The target is the antitoxin component of a bacterial toxin-antitoxin system.

Target sequence: MTDEIECTLLGLALLMAQKVEFALYGIVAHISIKDKKFKNLTPETFLRGDLSNLKATLGQLKNYAGEKLLLSNNDLQDFVDKRNLIVHNYWRLTKANIKNGEELPDPEQFLRNFIDECQRWMNIFNGYVKMLMQRMENRTNEISFGEKERQEIEVYIDHVYKNMQNINVD

Starting minibinder sequence: NIIKILIIIFIYILFDVISSGVDKDEIEKELDEFEKLADDFKKNHTDPESNKIYKTLKKFIKILKKILKQ

Predicted starting complex, target first:
């Protein structure tokens, strides 16, 4: 992997991860009206990226999202771990060459897979938002969605379906 | 697909639970009607996949009824 490709993939991974995080913050803000832990998260603070008054971490948001959005906690935990690896440990795992240290075996493929995962999470979250808008419209006003929005809804439903097959009910 | 239809209905009920403008009595009625639909689904679909979905839905229905009483 060339240095130019690596810098491009790292930049893209960080930007895409931030998009996923802010989408998750926005969704949690909408559903947190009844939960004081997220009381200060508003759509305005999310849109501006102003998180100075928030106490929540990404890990706390993934636990809340898993319970309320029917999202896979294991998939969310895997996402959080990869994001933390990129932000906090990438140089150590790929460049430091510590004797007997942990190494990331294929950094290019890891970054490419993570970017694809970020896009999938964005599709899931967009699908959730679109389904929520449809439910709200059935009680107030009608909204018509195109093929892209319908596909995003299907991605979210498919994620919920797969997650329900894996939940331990005993 | 009947399983996806059940999932869509359940997601819509979940949206009503998290929305501030929906009457709790209406949501409880929706949950009771959905539980009947899930029970009918179980009678007609005995494969392991369908049974797993049914058990999961029953667990979530129980949790939601508990939340609504608070």
């Amino acid at each position: 992997m060339t240095d130019e490709i690596e810098c491009t993939l790292l930049g893209l991974a960080l930007l895409m991860a931030q998009k996923v995080e802010f989408a998750l913050y926005g969704i949690v803000a909408h559903i947190s009206i009844k939960d004081k832990k997220f009381k200060n998260l508003t759509p305005e603070t999310f849109l501006r990226g102003d998180l100075s008054n928030l106490k929540a971490t990404l890990g706390q948001l993934k636990n809340y999202a898993g319970e309320k959005l029917l999202l896979s906690n294991n998939d969310l935990q895997d996402f959080v771990d990869k994001r933390n690896l990129i932000v906090h440990n990438y140089w150590r795992l790929t460049k430091a060459n510590i004797k007997n240290g942990e190494e990331l075996p294929d950094p290019e493929q890891f970054l490419r897979n993570f970017i694809d995962e970020c896009q999938r999470w964005m599709n899931i979250f967009n699908g959730y938002v679109k389904m929520l808008m449809q439910r709200m419209e059935n009680r107030t006003n009608e909204i018509s969605f195109g093929e892209k929005e319908r596909q995003e809804i299907e991605v979210y439903i498919d994620h919920v379906y797969k997650n329900m097959q894996n939940i331990n009910v005993d | 697909n009947i399983i996806k239809i059940l999932i869509i209905i359940f997601i819509y009920i979940l949206f009503d639970v998290i929305s501030s403008g929906v009457d709790k009595d209406e949501i409880e009625k929706e949950l009771d009607e959905f539980e009947k639909l899930a029970d009918d689904f179980k009678k007609n679909h005995t494969d392991p996949e369908s049974n797993k979905i049914y058990k999961t839905l029953k667990k979530f229905i129980k949790i939601l009824k508990k939340i609504l009483k608070q």

All structures and effects described here come from computation, not from experimental measurement.

The first mutant changes phenylalanine 10 to tryptophan, threonine 56 to leucine, lysine 59 to glycine and phenylalanine 60 to lysine. Binder Phe10, in helix 1, and Phe60, in helix 3, both rest on target Leu70 and Met164, while the threonine and lysine hydrogen-bond to the target backbone. Predicted affinity decreases sharply, and no reliable pose emerges. Crowding one side of a hydrophobic patch and charging the other is a plausible cause, though the replacements cannot be judged separately.

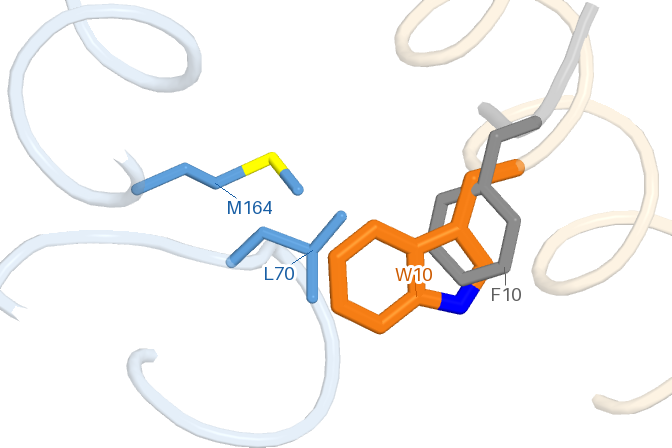
Phenylalanine 10 to tryptophan beside target Leu70 and Met164, with the old side chain gray, the new one orange and target residues blue. Here and below, any dashes link polar atoms that lie close in one sampled model; some don't hold up in repeat predictions, and the text doesn't count them.

Valine 22 to arginine alters a binder loop residue that only grazes target Arg139. Predicted binding is about the same, and the starting design remains the parent sequence. The new arginine lies against target Arg139 and close to Arg135, so charge repulsion may cancel whatever the added contact offers.

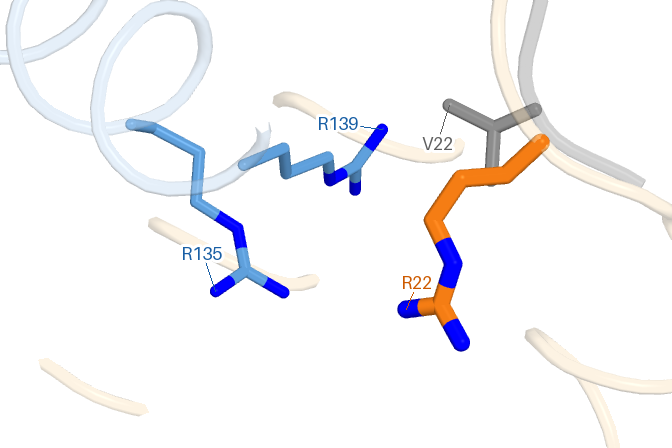
Valine 22 to arginine, with target Arg135 and Arg139.

In the same loop, serine 19 to threonine replaces a residue in light contact with target Met136. Predicted affinity hardly moves, and the serine is retained. Threonine just brushes target Leu132 and Met136, probably burying too little of its extra methyl group to matter.

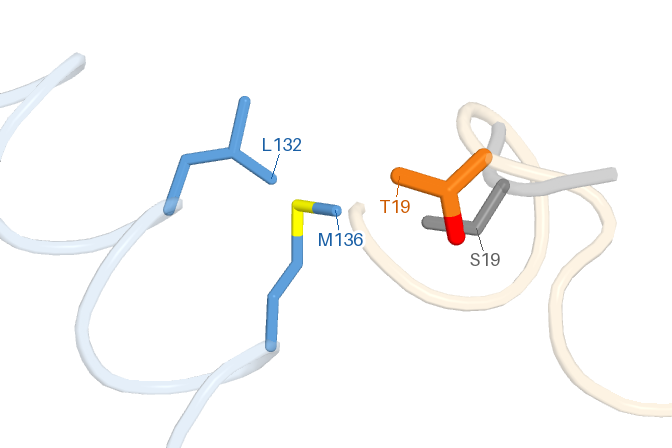
Serine 19 to threonine, near target Leu132 and Met136.

The next mutant combines isoleucine 3 to valine, phenylalanine 15 to histidine, aspartate 16 to asparagine and glutamate 26 to lysine. Binder Ile3 touches target Tyr161, and Phe15 sits among target Tyr128, Met131, Leu132 and Arg135. The aspartate forms salt bridges with target Arg135 and Arg139, and the glutamate lies near the latter. This mutant is predicted to bind far worse and cannot be placed with confidence. Removing acids and adding a lysine opposite the target's arginines may contribute.

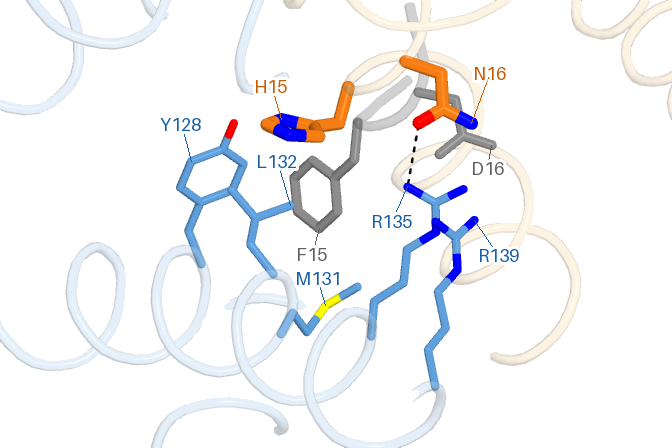
Phenylalanine 15 to histidine and aspartate 16 to asparagine, with target Tyr128, Met131, Leu132, Arg135 and Arg139.

Threonine 56 to glycine removes a helix 3 side chain that leans on target Met164 and hydrogen-bonds to its backbone. Predicted affinity increases, and this becomes the parent sequence. Gly56 only skims target Met164, Ile167 and Asn168. Elsewhere, binder Leu14 now reaches target Lys68 and binder Ile63 reaches target Glu67, while some contacts lapse, including the salt bridge from binder Glu30 to target Arg135. Glycine usually costs helix stability, so the gain suggests that less bulk here lets the helices settle differently against the target.

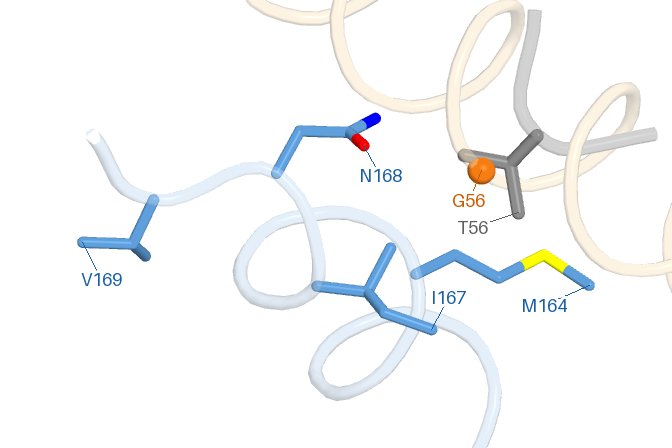
Threonine 56 to glycine, with target Met164, Ile167, Asn168 and Val169.

On this background, phenylalanine 15 to glutamine takes away the ring lodged among target Tyr128, Met131, Leu132 and Arg135. The mutant is predicted to bind much worse. Gln15 hydrogen-bonds to the backbone of target Tyr128 and keeps the same neighbors except Arg135, while binder Ile8 loses target Met131. In this sequence, the hydrogen bond apparently does not repay the lost hydrophobic packing.

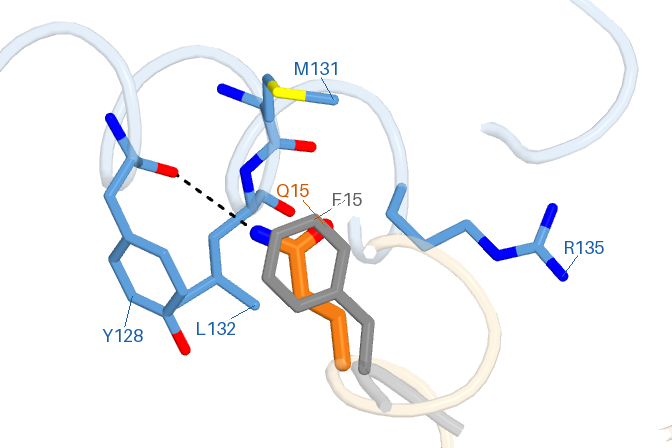
Phenylalanine 15 to glutamine, among target Tyr128, Met131, Leu132 and Arg135.

Isoleucine 7 to lysine, tyrosine 12 to leucine, isoleucine 18 to threonine and leucine 57 to phenylalanine come together. Binder Ile7 nestles against target Val160, Tyr161 and Met164, and Tyr12 contacts target Met131, Gln134 and Arg135. Binder Ile18 and Leu57 touch target Ile31 and Met164, respectively. Predicted affinity decreases steeply, leaving no trustworthy pose to inspect. A lysine facing such a nonpolar surface is a natural suspect, since burying an unpaired charge is costly.

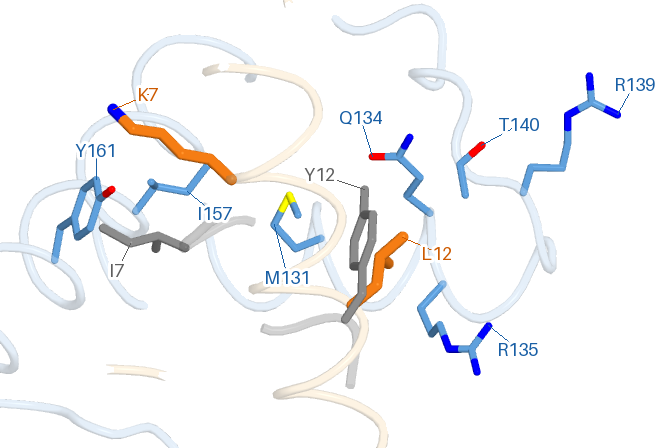
Isoleucine 7 to lysine and tyrosine 12 to leucine, with target Met131, Gln134, Arg135, Arg139, Thr140, Ile157 and Tyr161.

Leucine 57 to arginine, made alone, changes one of the binder residues resting on target Met164. Predicted binding is far worse. The arginine scarcely reaches that methionine, and although new contacts appear elsewhere, binder Ile8 leaves target Met131 and binder Phe10 leaves target Leu70. A long, charged side chain here seems to disturb packing well beyond its own position.

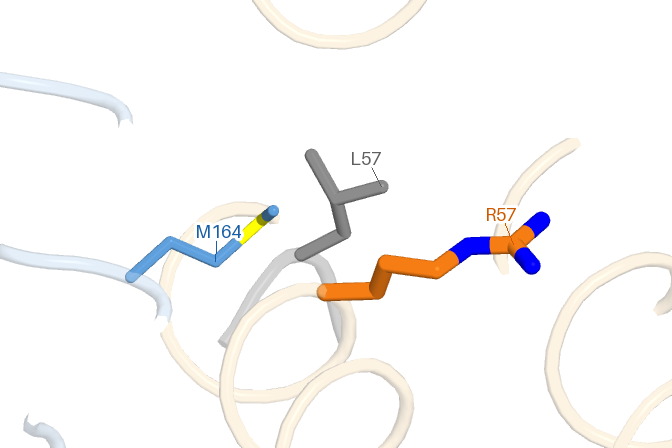
Leucine 57 to arginine, beside target Met164.

Glutamate 49 to isoleucine removes a helix 3 side chain that hydrogen-bonds to target Tyr161. Predicted affinity is essentially unchanged, and the parent sequence keeps its glutamate. Isoleucine makes only glancing contact with target Tyr161 and Gln165, which suggests that the hydrogen bond is worth little, perhaps because water competes for it.

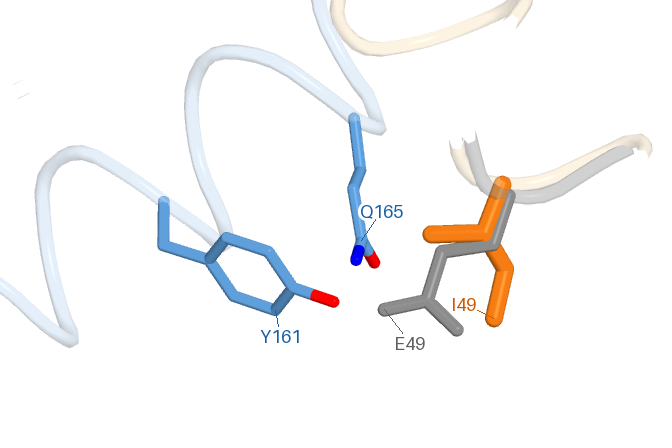
Glutamate 49 to isoleucine, with target Tyr161 and Gln165.

Another mutant carries isoleucine 11 to glutamate, aspartate 16 to glutamate, glutamate 49 to tryptophan and phenylalanine 60 to leucine. Binder Ile11 lies on target Met131 and Tyr156, and Phe60 on target Leu70, Met164 and Ile167. The aspartate pairs with target Arg135 and Arg139, and the glutamate with target Tyr161. There is a large decrease in predicted affinity, with no dependable arrangement of the chains. A carboxylate in the hydrophobic setting of position 11 is a likely liability, and the smaller residue at 60 may add to it.

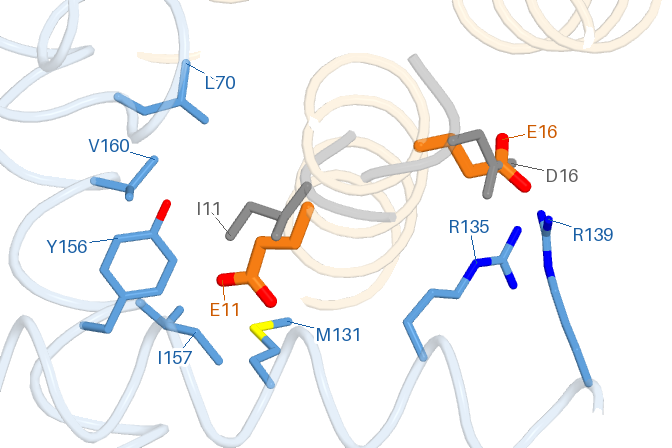
Isoleucine 11 to glutamate and aspartate 16 to glutamate, laid onto the earlier design's pose, with target Leu70, Met131, Arg135, Arg139, Tyr156, Ile157 and Val160.

Isoleucine 7 to methionine exchanges one hydrophobic residue for another against target Val160, Tyr161 and Met164. The mutant is predicted to bind far worse. Met7 still meets the target's Tyr161 and Met164 but no longer its Val160, and binder Ile63 loses target Glu67. Hydrophobicity alone seems insufficient here, and the compact, branched shape of isoleucine probably fits better than a flexible chain.

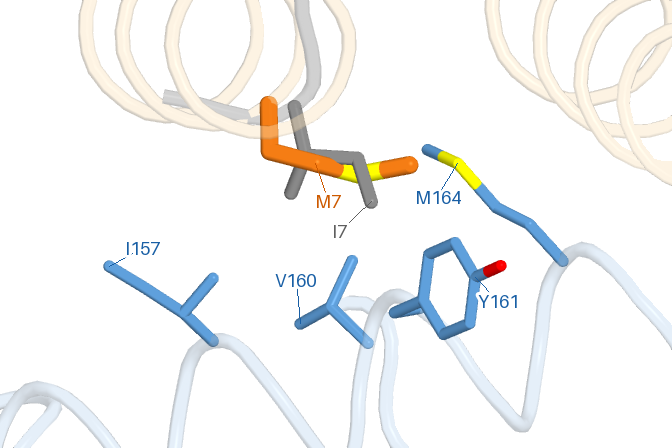
Isoleucine 7 to methionine, against target Ile157, Val160, Tyr161 and Met164.

Next come isoleucine 3 to methionine, phenylalanine 10 to glutamine, glutamate 30 to alanine and leucine 57 to isoleucine. In order, the original residues touch target Tyr161, Leu70, Arg135 (lightly) and Met164. Predicted affinity decreases greatly. Binder Met3 and Gln10 keep their partners, but Ala30 has none, Ile57 only grazes target Met164, and binder Phe60 comes away from target Met164 and Ile167. Loosening of the hydrophobic cluster around that target methionine could explain the loss.

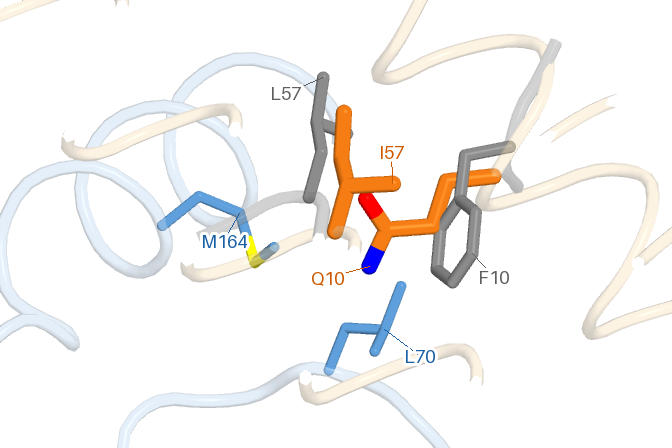
Phenylalanine 10 to glutamine and leucine 57 to isoleucine, with target Leu70 and Met164.

The following mutant combines lysine 4 to arginine, phenylalanine 15 to glutamine, lysine 59 to tyrosine and isoleucine 67 to tyrosine. Binder Lys4 forms a salt bridge with target Glu154, and Phe15 occupies its site beside target Tyr128 and Met131. Binder Lys59 contacts target Ile167 and Asn168, and binder Ile67 touches target Lys68. This mutant is predicted to bind better, and all four replacements enter the parent sequence.

Binder Arg4 keeps the salt bridge and adds packing against target Ile157, and Gln15 again hydrogen-bonds to the backbone of target Tyr128. Binder Tyr59 lies on target Ile167, and binder Tyr67 on target Lys68. Because the glutamine alone is strongly unfavorable, its companions presumably either outweigh its cost or change how it sits. No single replacement can be given the credit.

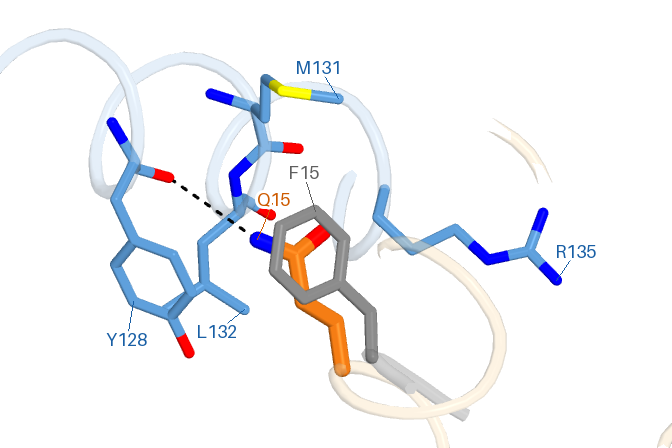
Phenylalanine 15 to glutamine in the combined mutant, with target Tyr128, Met131, Leu132 and Arg135.

Isoleucine 7 to phenylalanine is then made with tyrosine 12 to histidine, aspartate 16 to valine and serine 20 to lysine. The isoleucine sits against target Val160, Tyr161 and Met164, and the tyrosine against target Met131 and Arg135. The aspartate pairs with that arginine, and the serine brushes target Lys34. Predicted binding is much worse, and the pose is too uncertain to read. An oversized ring at 7 and the removal of the acid at 16 are both plausible causes.

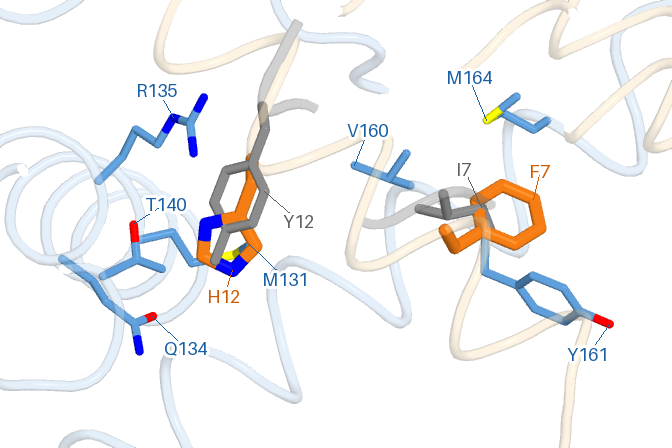
Isoleucine 7 to phenylalanine and tyrosine 12 to histidine, with target Met131, Gln134, Arg135, Thr140, Val160, Tyr161 and Met164.

Leucine 14 to phenylalanine, lysine 52 to phenylalanine, tyrosine 59 to phenylalanine and isoleucine 63 to arginine alter residues that touch target Leu70, Gln165, Ile167 and Glu67, respectively. Predicted affinity decreases by a wide margin. Yet each new residue keeps its partner, binder Phe14 adds target Lys68, and binder Arg63 forms a salt bridge with target Glu67. The contacts do not explain this result.

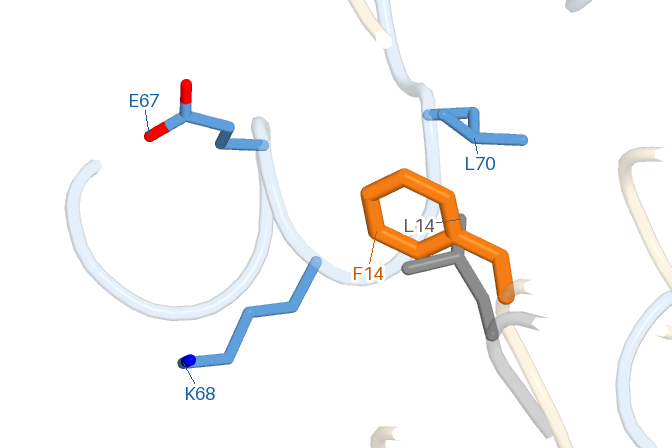
Leucine 14 to phenylalanine, with target Glu67, Lys68 and Leu70.

Another combination is isoleucine 3 to leucine, isoleucine 7 to asparagine, glutamate 49 to aspartate and phenylalanine 60 to leucine. The first three binder residues all contact target Tyr161, while Phe60 spans target Leu70, Met164 and Ile167. The mutant is predicted to bind far worse and finds no convincing pose. A polar amide at 7 and a smaller side chain at 60 would probably both weaken the packing around target Met164.

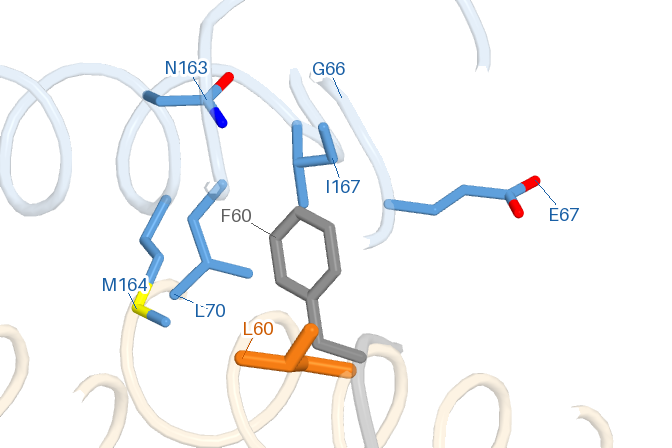
Phenylalanine 60 to leucine, laid onto the earlier design's pose, with target Gly66, Glu67, Leu70, Asn163, Met164 and Ile167.

Isoleucine 53 to methionine changes a helix 3 residue lying on target Tyr161 and Gln165. Predicted affinity stays level, so the replacement is not carried forward. Methionine keeps those contacts and extends to target Met164, a gain perhaps offset by the cost of ordering a more flexible side chain.

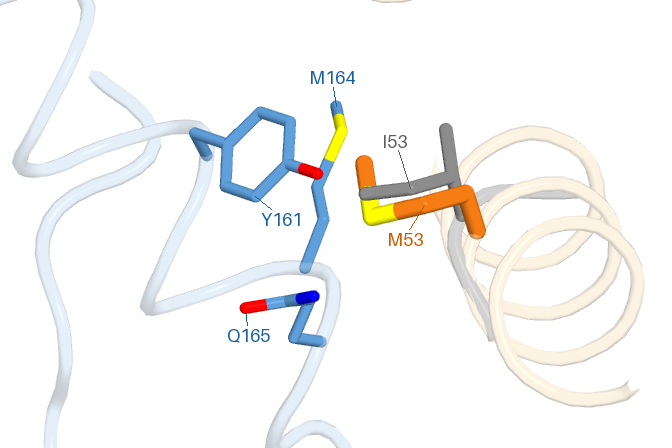
Isoleucine 53 to methionine, with target Tyr161, Met164 and Gln165.

Isoleucine 3 to methionine returns alongside isoleucine 8 to glutamate, lysine 55 to glutamine and leucine 57 to methionine. Binder Ile3 touches target Tyr161, Ile8 covers target Met131 and Ile157, Leu57 meets target Met164, and Lys55 has no lasting partner. Predicted affinity decreases sharply. Both methionines preserve the earlier contacts and binder Gln55 reaches target Val169, but Glu8 loses target Met131. Putting a charge on that hydrophobic surface is the likeliest problem, although it is not tested alone.

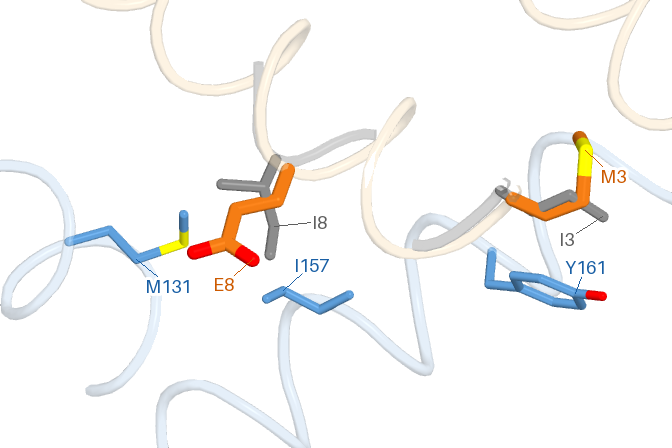
Isoleucine 8 to glutamate and isoleucine 3 to methionine, with target Met131, Ile157 and Tyr161.

Arginine 4 to proline is combined with isoleucine 11 to lysine, glutamate 49 to leucine and lysine 55 to arginine. Binder Arg4 engages target Glu154 and Ile157, Ile11 rests on target Met131 and Tyr156, Glu49 hydrogen-bonds to target Tyr161, and Lys55 makes no consistent contact. This mutant is predicted to bind much worse, with no reliable model of the complex. Proline cannot supply the salt bridge and may distort helix 1, while lysine at 11 would bring charge into a nonpolar site.

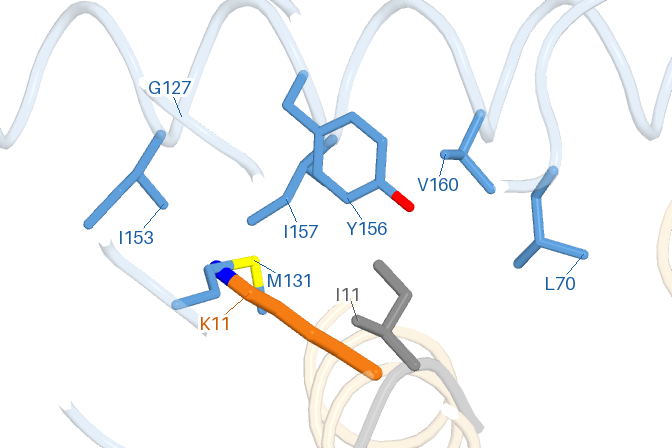
Isoleucine 11 to lysine, laid onto the earlier design's pose, with target Leu70, Gly127, Met131, Ile153, Tyr156, Ile157 and Val160.

The best design overall carries Arg4, Gln15, Gly56, Tyr59 and Tyr67. It is predicted to bind far better than the starting design, with a confidently modelled interface.

Final sequence: NIIRILIIIFIYILQDVISSGVDKDEIEKELDEFEKLADDFKKNHTDPESNKIYKGLKYFIKILKKYLKQ

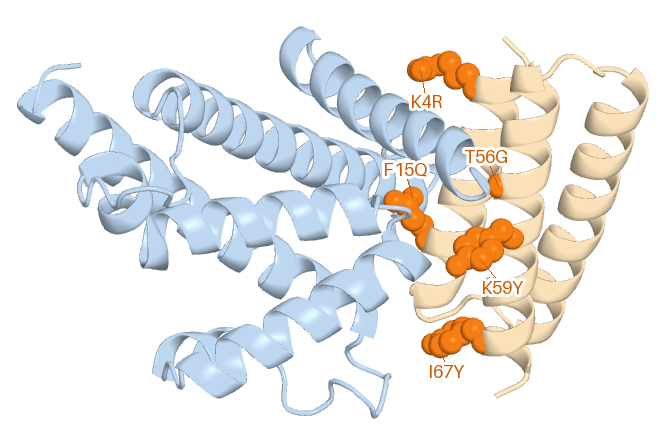
The whole final complex, with the target pale blue, the binder pale orange and side chains that differ from the start as orange spheres.

For this target, the predictions favor a largely hydrophobic face built from binder helices 1 and 3. In helix 1, isoleucines at 7, 8 and 11 cover target Met131, Tyr156, Ile157, Val160, Tyr161 and Met164, and at 7 even methionine is a poor substitute. Binder Phe10, Leu14, Leu57 and Phe60 supply aromatic and aliphatic packing around target Leu70 and Met164. Single replacements support the importance of positions 7 and 57, while the case for the others rests on contacts and combined mutants. Beside this cluster, position 56 does better with glycine than with threonine.

Around that core, the favored design matches charges, with binder Arg4 facing target Glu154 and binder Asp16 facing target Arg135, and lays tyrosines 59 and 67 on target Ile167 and Lys68. Position 15 depends on context: glutamine is favored only in company with the replacements at 4, 59 and 67, and phenylalanine is otherwise the safer choice. Binder positions 19, 22, 49 and 53 tolerate the single replacements tried without benefiting. The predictions argue against charged or polar side chains at 7, 8, 11 and 57, against disturbing several core residues at once, and against assuming that added contacts make a better design.